User: How can an antibody grip exposed strand backbone bordered by both charged and greasy side chains? The target is a TGS domain-containing protein from unclassified Chloroflexota.

Target: MFEMIISVQLHTILQRQTPEGLVRAMEVSLSDGCTIADLIAHLGIKLSPDALLIAVNGRVADVHQPLSNGDHINLMPAISGG

Starting antibody Fv: VH: QVQLVQSGAEVKKPGSSVKVSCKASGGSSRIPYASWVRQAPGQGLEWMGWILLSKGEANYAQKFQGRVIITADESSNTAYMELNSLKSEDTAVYYCAKDSEVIRNLETGTALFYIDIWGQGTMVTVSS VL: DIVLTQTPLSLPVSLGDQASISCRSSQSLLQSNGKNYLHWYLQKPGQSPKLLIYKASNRASGVPDRFSGSGSGTDFTLKISRVEAEDLGVYFCSQSVSSNGETFGAGTKLELK

Here is the predicted structure of the unmutated complex.
């Protein structure tokens, strides 16, 4: 079984309040072959794909994109300020 | 299927150190995170610490802080645990284990995970 | 620190019995992703622990469906619907939400009467 490590940055309303503070940045391990959709489910993010802007290594992506070891993921609401 | 293979049993004197190795083999053998857990004869399980192999970043249980050093060689998929200033109370089986589905908060260091696969264990006996 | 209290510490059974083991946590193990980070392991005599149940209710690969986990927050239960000889050994619960890493319950020895 192969697992990959990715980093995830959560923005704005996706950030999570815990007793220890606000969760903005995390490292996540997942099985090889997992997609961004699998990551979103693993983190318990409930916004639909239409409501998310997803960047992988600085480039816009969709939920079907496979993850690779070392990927940097930014997740944010698709509409901000408007 | 991934297996964790540990170095052999050791007999040590009080005041010395021990270094146990743990190599992942089989399948696609890369392990992102590994934990070390020990069990004294007839006793329960006691988590010692863990390491992110790719960065060599380790975290230790408070009880072992200052006596344990966990390191890794990512290129060989091998983790190491060194316990210093051994006492008779350190007589135990030492397990390495693969941590799975890790979510680590980078601001607090808190992590969510479970242990998936355990090594066979390494008996360390500390006696004069 | 989070303390896990297992009951009973010893559980004598006959083969074919239903068995139930409790694990109580001093703090909630339910996390913001909606999952409880409480896990169950079986250690047979002379062997390493093996994962049975992860995140309260998920069976690990190869674990028979006679094993089930339930509970949320602070109270968790492992059930074996019909004990077989291969199920004998010590059962540990563990949590993995503490900033000091993982802790384990004291264990429950499942043994023949």
């Amino acid at each position: 079984m192969f697992e990959m490590i990715i980093s995830v940055q959560l923005h704005t309303i996706l950030q999570r309040q815990t007793p220890e503070g606000l969760v903005r940045a995390m490292e996540v391990s997942l099985s090889d072959g997992c997609t961004i959709a699998d990551l979103i489910a693993h983190l318990g993010i409930k916004l639909s794909p239409d409501a998310l802007l997803i960047a992988v290594n600085g480039r816009v992506a969709d939920v079907h994109q496979p993850l690779s070891n070392g990927d940097h993921i930014n997740l944010m609401p698709a509409i901000s300020g408007g | 299927q991934v297996q964790l293979v540990q170095s052999g049993a050791e007999v040590k004197k009080p005041g010395s150190s021990v270094k146990v190795s743990c190599k992942a083999s089989g399948g696609s053998s890369r392990i992102p995170y590994a934990s070390w857990v020990r069990q004294a004869p007839g006793q329960g399980l006691e988590w010692m610490g863990w390491i992110l192999l790719s960065k060599g970043e380790a975290n230790y249980a408070q009880k072992f802080q200052g006596r344990v050093i966990i390191t890794a060689d990512e290129s060989s998929n091998t983790a190491y645990m060194e316990l210093n200033s051994l006492k008779s109370e350190d007589t135990a089986v030492y397990y390495c284990a693969k941590d799975s589905e890790v979510i680590r908060n980078l601001e607090t260091g808190t992590a969510l995970f479970y242990i998936d696969i355990w090594g066979q264990g390494t008996m360390v006996t500390v006696s004069s | 620190d989070i303390v896990l209290t297992q009951t009973p510490l010893s559980l004598p059974v006959s083969l074919g019995d239903q068995a139930s083991i409790s694990c109580r946590s001093s703090q909630s193990l339910l996390q913001s992703n909606g999952k409880n980070y409480l896990h169950w392991y079986l250690q047979k005599p002379g062997q390493s622990p093996k994962l049975l149940i992860y995140k309260a209710s998920n069976r690990a690969s190869g674990v028979p469906d006679r094993f089930s986990g339930s509970g949320s927050g602070t109270d968790f239960t492992l059930k074996i619907s019909r004990v077989e000889a291969e199920d004998l050994g010590v059962y540990f619960c563990s949590q993995s939400v503490s900033s000091n890493g993982e802790t384990f319950g004291a264990g429950t020895k499942l043994e023949l009467k």

Model: It can pair backbone with backbone and match the side chains alongside. With each chain numbered sequentially, heavy Val102, Arg104 and Leu106 in CDR-H3 pair with target Ser29, Glu27 and Ala25, while heavy Ile103 rests against target Met26, His42 and Leu43. Every structure, gain, loss and tie here is computed, not measured.

User: What does heavy S28A do?

Model: The variant scores about level with the start, which stays the best design so far. Serine hydrogen-bonds to the backbone of target Phe2, whereas alanine only grazes that residue, so the bond appears dispensable.

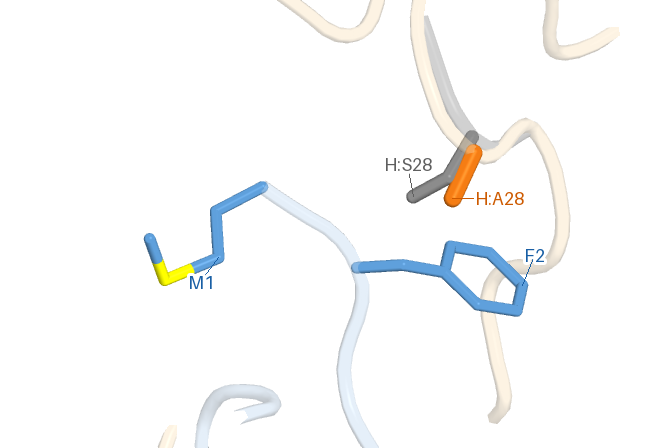
Heavy S28A near target Met1 and Phe2, with the old side chain gray, the new one orange and target residues blue. Dashes in these pictures mark polar contacts in a single prediction; only those that persist from model to model count as bonds in the text.

User: And heavy D116R?

Model: The modelled interaction hardly changes, so the substitution is dropped. Neither side chain steadily touches the target. Elsewhere, light Lys35 gains a bond to target His42's backbone, while heavy Ser28 and Lys98 loosen their hold on target Phe2 and Glu3.

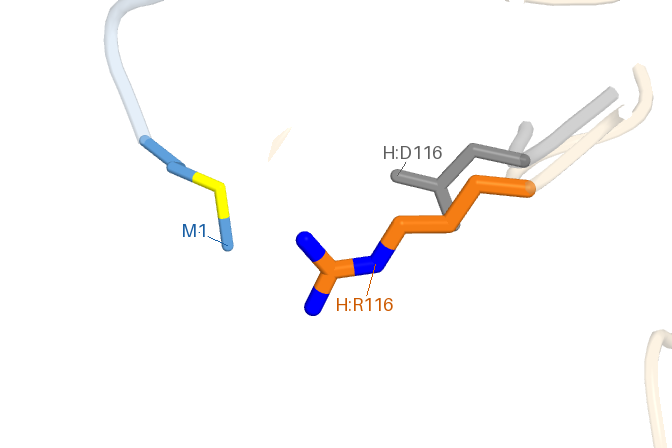
Heavy D116R with target Met1.

User: What about heavy R30Y, E101D and D116E together?

Model: This variant scores far below the start. Heavy Arg30 originally lies against target Phe2, and heavy Glu101 engages target Ser29 and His42. The new complex cannot be placed reliably, leaving the cause unclear.

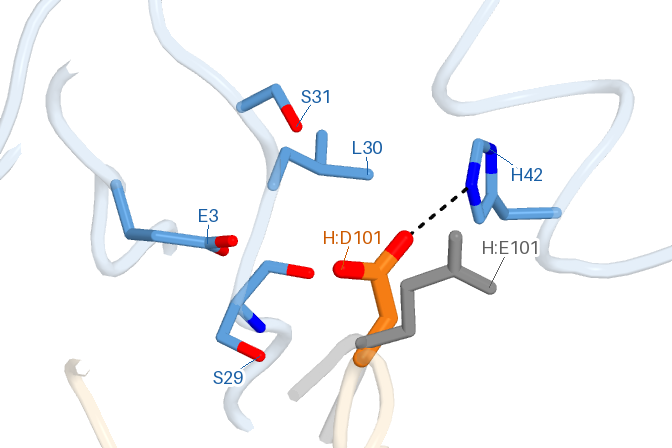
Heavy E101D among target Glu3, Ser29 and His42.

User: How do heavy Y33Q, S100T and I103K fare?

Model: The modelled interaction gets much weaker, and the pose is uncertain. The substitutions remove the tyrosine that bonds to target Glu27 and put a charge where isoleucine meets target Met26 and Leu43. Burying that charge could be costly, though its effect is not isolated.

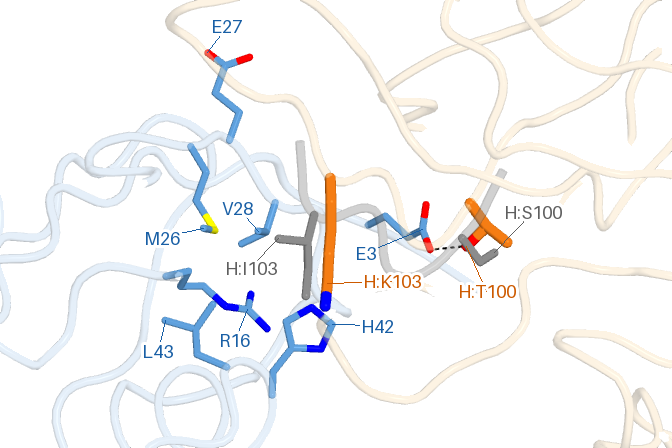
Heavy I103K and S100T near target Glu3, Met26, His42 and Leu43.

User: And heavy S100Y?

Model: It roughly ties with the start and is not kept. The ring leans on target Glu3, which serine only brushes, but heavy Ser28's bond to target Phe2 disappears. There seems to be room for bulk without much reward.

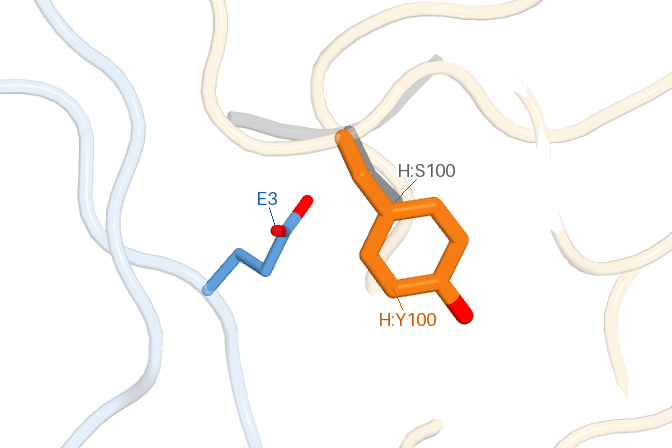
Heavy S100Y beside target Glu3.

User: What happens with light Y37I?

Model: The modelled interaction gets weaker. Tyrosine skims target His42, while isoleucine has no steady contact. Light Asn33 leaves target Leu43, and new contacts form at target Pro19 and Glu20, suggesting that the ring helps seat the antibody.

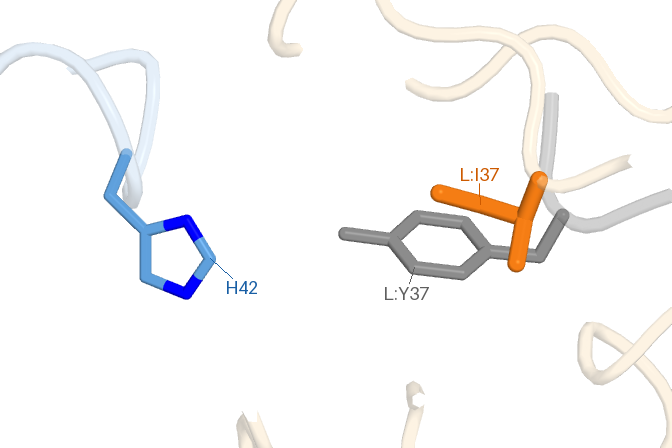
Light Y37I beside target His42.

User: What about heavy L52Y and E101D with light K55R?

Model: Together they score far below the start. The tyrosine sits more fully against target Ile5 and Glu27, but the arginine loses lysine's faint touch on target His42. The shorter aspartate still bonds to that histidine, yet backbone bonds to target Ser29 are lost. E101D has now appeared in two large losses, making it suspect without proving blame.

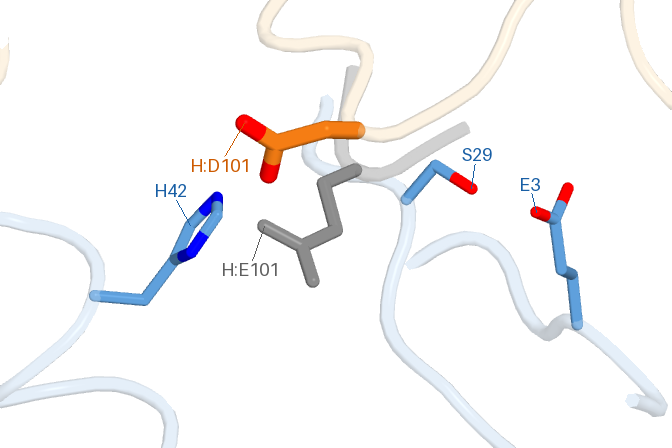
Heavy E101D with target Glu3, Ser29 and His42.

User: And heavy S100Y and E107Y with light K35N?

Model: This variant scores below the start. Heavy Tyr100 again meets target Glu3, and light Asn35 loses lysine's slight contact with target Ala41 and His42. Heavy Tyr107 gives up glutamate's salt bridge and hydrogen bond to target Arg24. Since S100Y alone is neutral, the other substitutions are likelier causes.

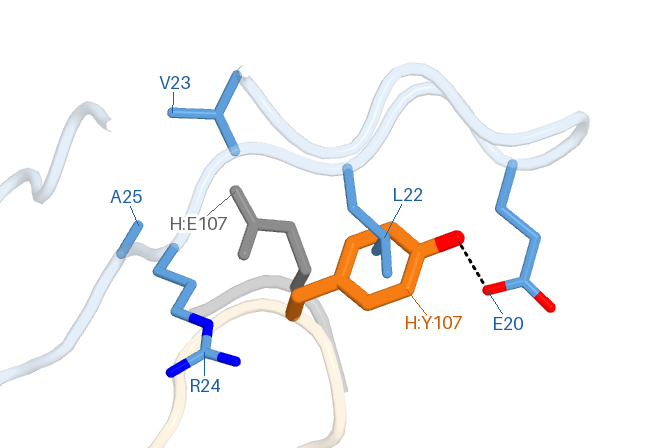
Heavy E107Y near target Glu20, Leu22, Arg24 and Ala25.

User: What does heavy A111L do?

Model: The modelled interaction gets stronger, making this the best design so far. Neither residue steadily touches the target, and heavy Ser28 loses its bond to target Phe2, so the contacts do not explain the gain.

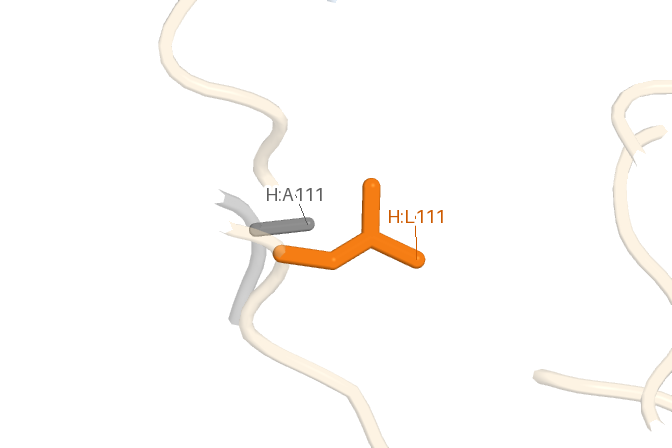
Heavy A111L, with no target residue near enough to draw.

User: On that background, what about heavy S28D and V102K with light Y37R?

Model: The variant scores far below the best design so far and has no dependable pose. Valine suits strand geometry, so replacing it may disturb the pairing with target Ser29. The new charges near target Phe2 and His42 could also matter.

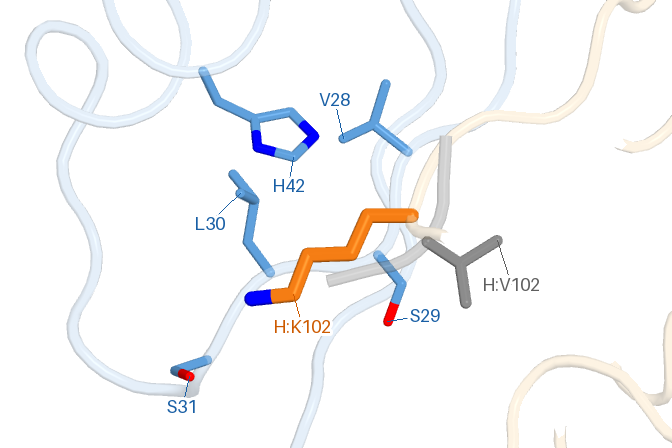
Heavy V102K near target Val28, Ser29 and His42.

User: And heavy S28N, R104Y and E107Q?

Model: The modelled interaction becomes much weaker. In the best design so far, heavy Arg104 and Glu107 form salt bridges with target Glu27 and Arg24. Neutral replacements cannot keep those, a plausible cost, but the new contacts are too uncertain to read.

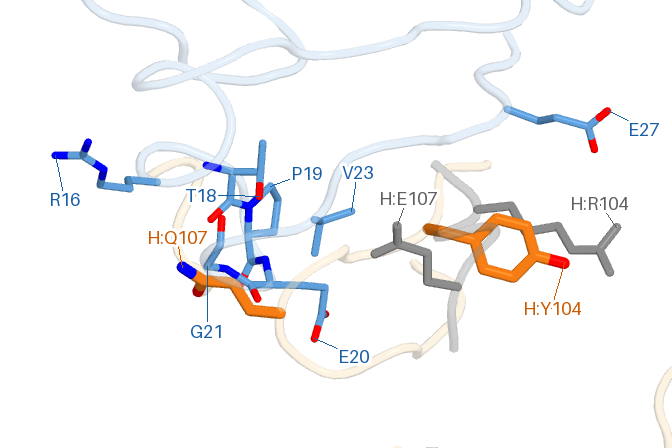
Heavy R104Y and E107Q overlaid on the earlier pose, near target Arg16, Glu20, Val23 and Glu27.

User: How about heavy K98L, R104V and L106M?

Model: These score far below the best design so far, with no trustworthy placement. They remove salt bridges to target Glu3 and Glu27 and alter the leucine lying across target Ala25 to Glu27. Their individual effects cannot be separated.

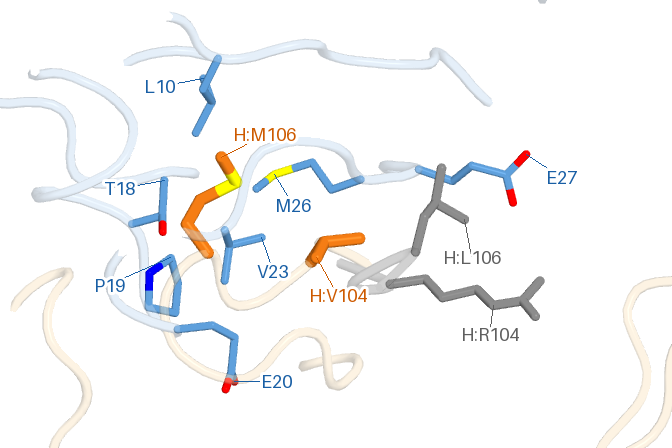
Heavy R104V and L106M overlaid on the earlier pose, near target Val23, Met26 and Glu27.

User: What do heavy D99P, N105L and E107D give?

Model: A stronger modelled interaction, and all three are carried forward. Leucine extends asparagine's contact with target Val23 to Met26, a sensible nonpolar match. Heavy Asp107 keeps the salt bridge to target Arg24 and adds a bond to target Ala25's backbone. Proline, like the aspartate it replaces, only grazes target Glu3, though it may stiffen the loop. The credit belongs to the set.

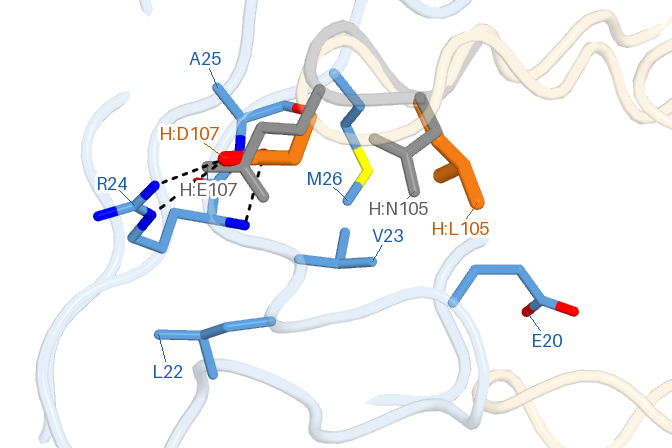
Heavy E107D and N105L along target Leu22 to Met26.

User: And heavy K98L, D107E and D116R?

Model: This variant scores above the best design so far and replaces it. Heavy Leu98 trades lysine's salt bridge with target Glu3 for contact with target Phe2. Heavy Arg116 also reaches that phenylalanine, replacing an aspartate close to the like-charged target Glu3. Heavy Glu107 keeps the bonds to the target backbone without the salt bridge. D116R alone is neutral on the starting design, so any benefit from it probably depends on its surroundings.

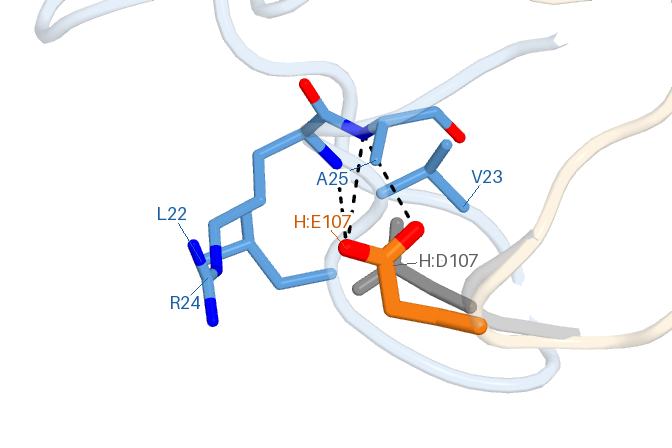
Heavy D107E along target Leu22 to Ala25.

User: What about heavy S28T, L105N and R116D?

Model: The modelled interaction weakens, so none is kept. Threonine gains contact with target Phe2, but heavy Asp116 loses it. Heavy Asn105 no longer reaches target Met26, and heavy Glu107 loses its bond to target Ala25. This fits a role for the leucine and arginine without isolating either.

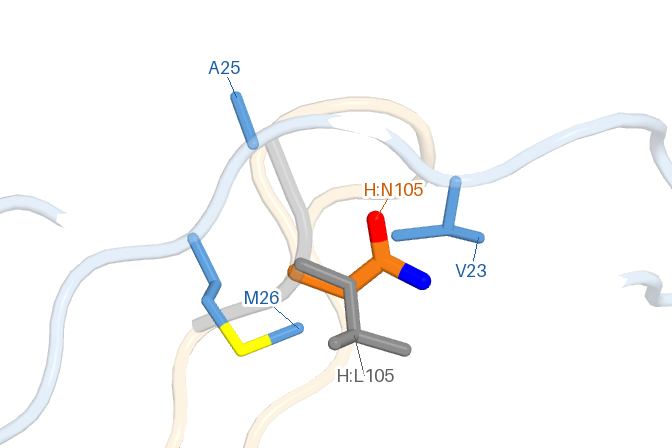
Heavy L105N near target Val23, Ala25 and Met26.

User: And heavy L52F and E101F with light K35L?

Model: The variant scores far below the best design so far. Heavy Phe52 meets target Ile5, and heavy Phe101 covers target Leu30, Ser31 and His42 but loses a backbone bond to target Glu3. Light Leu35 cannot make lysine's bond to target Ala41, and light Asn33 loses its bond to target His42. Added nonpolar contact apparently fails to repay those losses.

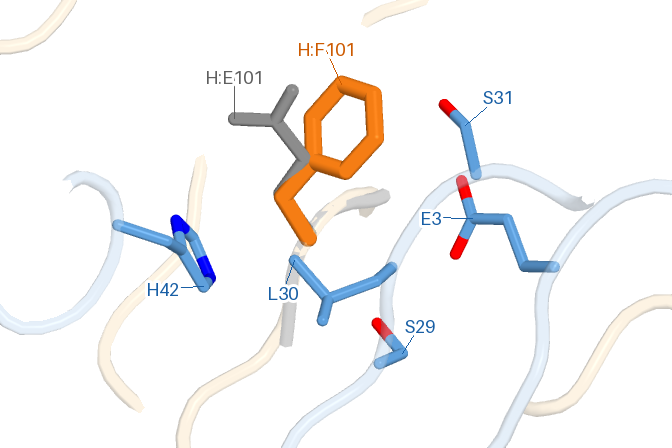
Heavy E101F among target Glu3, Leu30, Ser31 and His42.

User: Which design comes out best overall?

Model: The one carrying heavy K98L, D99P, N105L, A111L and D116R. It scores far above the start, with a confidently predicted interface.

Its sequence: VH: QVQLVQSGAEVKKPGSSVKVSCKASGGSSRIPYASWVRQAPGQGLEWMGWILLSKGEANYAQKFQGRVIITADESSNTAYMELNSLKSEDTAVYYCALPSEVIRLLETGTLLFYIRIWGQGTMVTVSS VL: DIVLTQTPLSLPVSLGDQASISCRSSQSLLQSNGKNYLHWYLQKPGQSPKLLIYKASNRASGVPDRFSGSGSGTDFTLKISRVEAEDLGVYFCSQSVSSNGETFGAGTKLELK

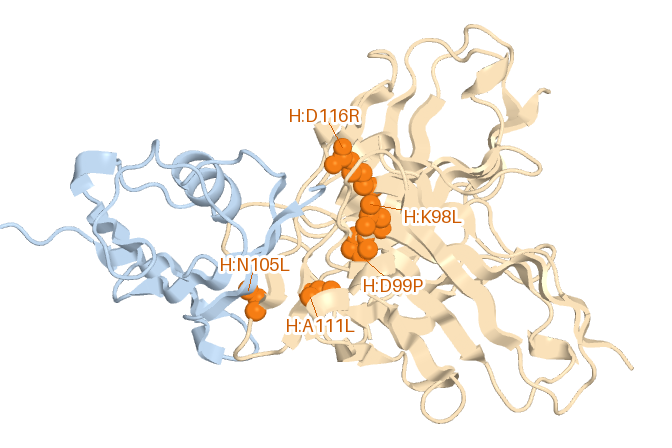
The whole complex, with the target pale blue, the antibody pale orange and side chains that differ from the start as orange spheres.

User: So what does this target want from a binder?

Model: The predictions favor a strand-like CDR-H3, with heavy Val102, Arg104 and Leu106 pairing along the target backbone and the arginine countering target Glu27. They favor nonpolar side chains at heavy 103 and 105 against target Met26, and an acid at heavy 107 bonding to the backbone of target Arg24 and Ala25. Heavy Leu98 and Arg116 suit target Phe2, although the evidence comes from combined substitutions, and heavy Leu111 helps for no evident reason.

Around target His42, they favor keeping heavy Glu101 and light Asn33, Lys35 and Tyr37. They disfavor isoleucine at light 37 and, less certainly, lysine at heavy 102 or 103, loss of heavy Arg104, neutral residues at heavy 107, and aspartate or phenylalanine at heavy 101.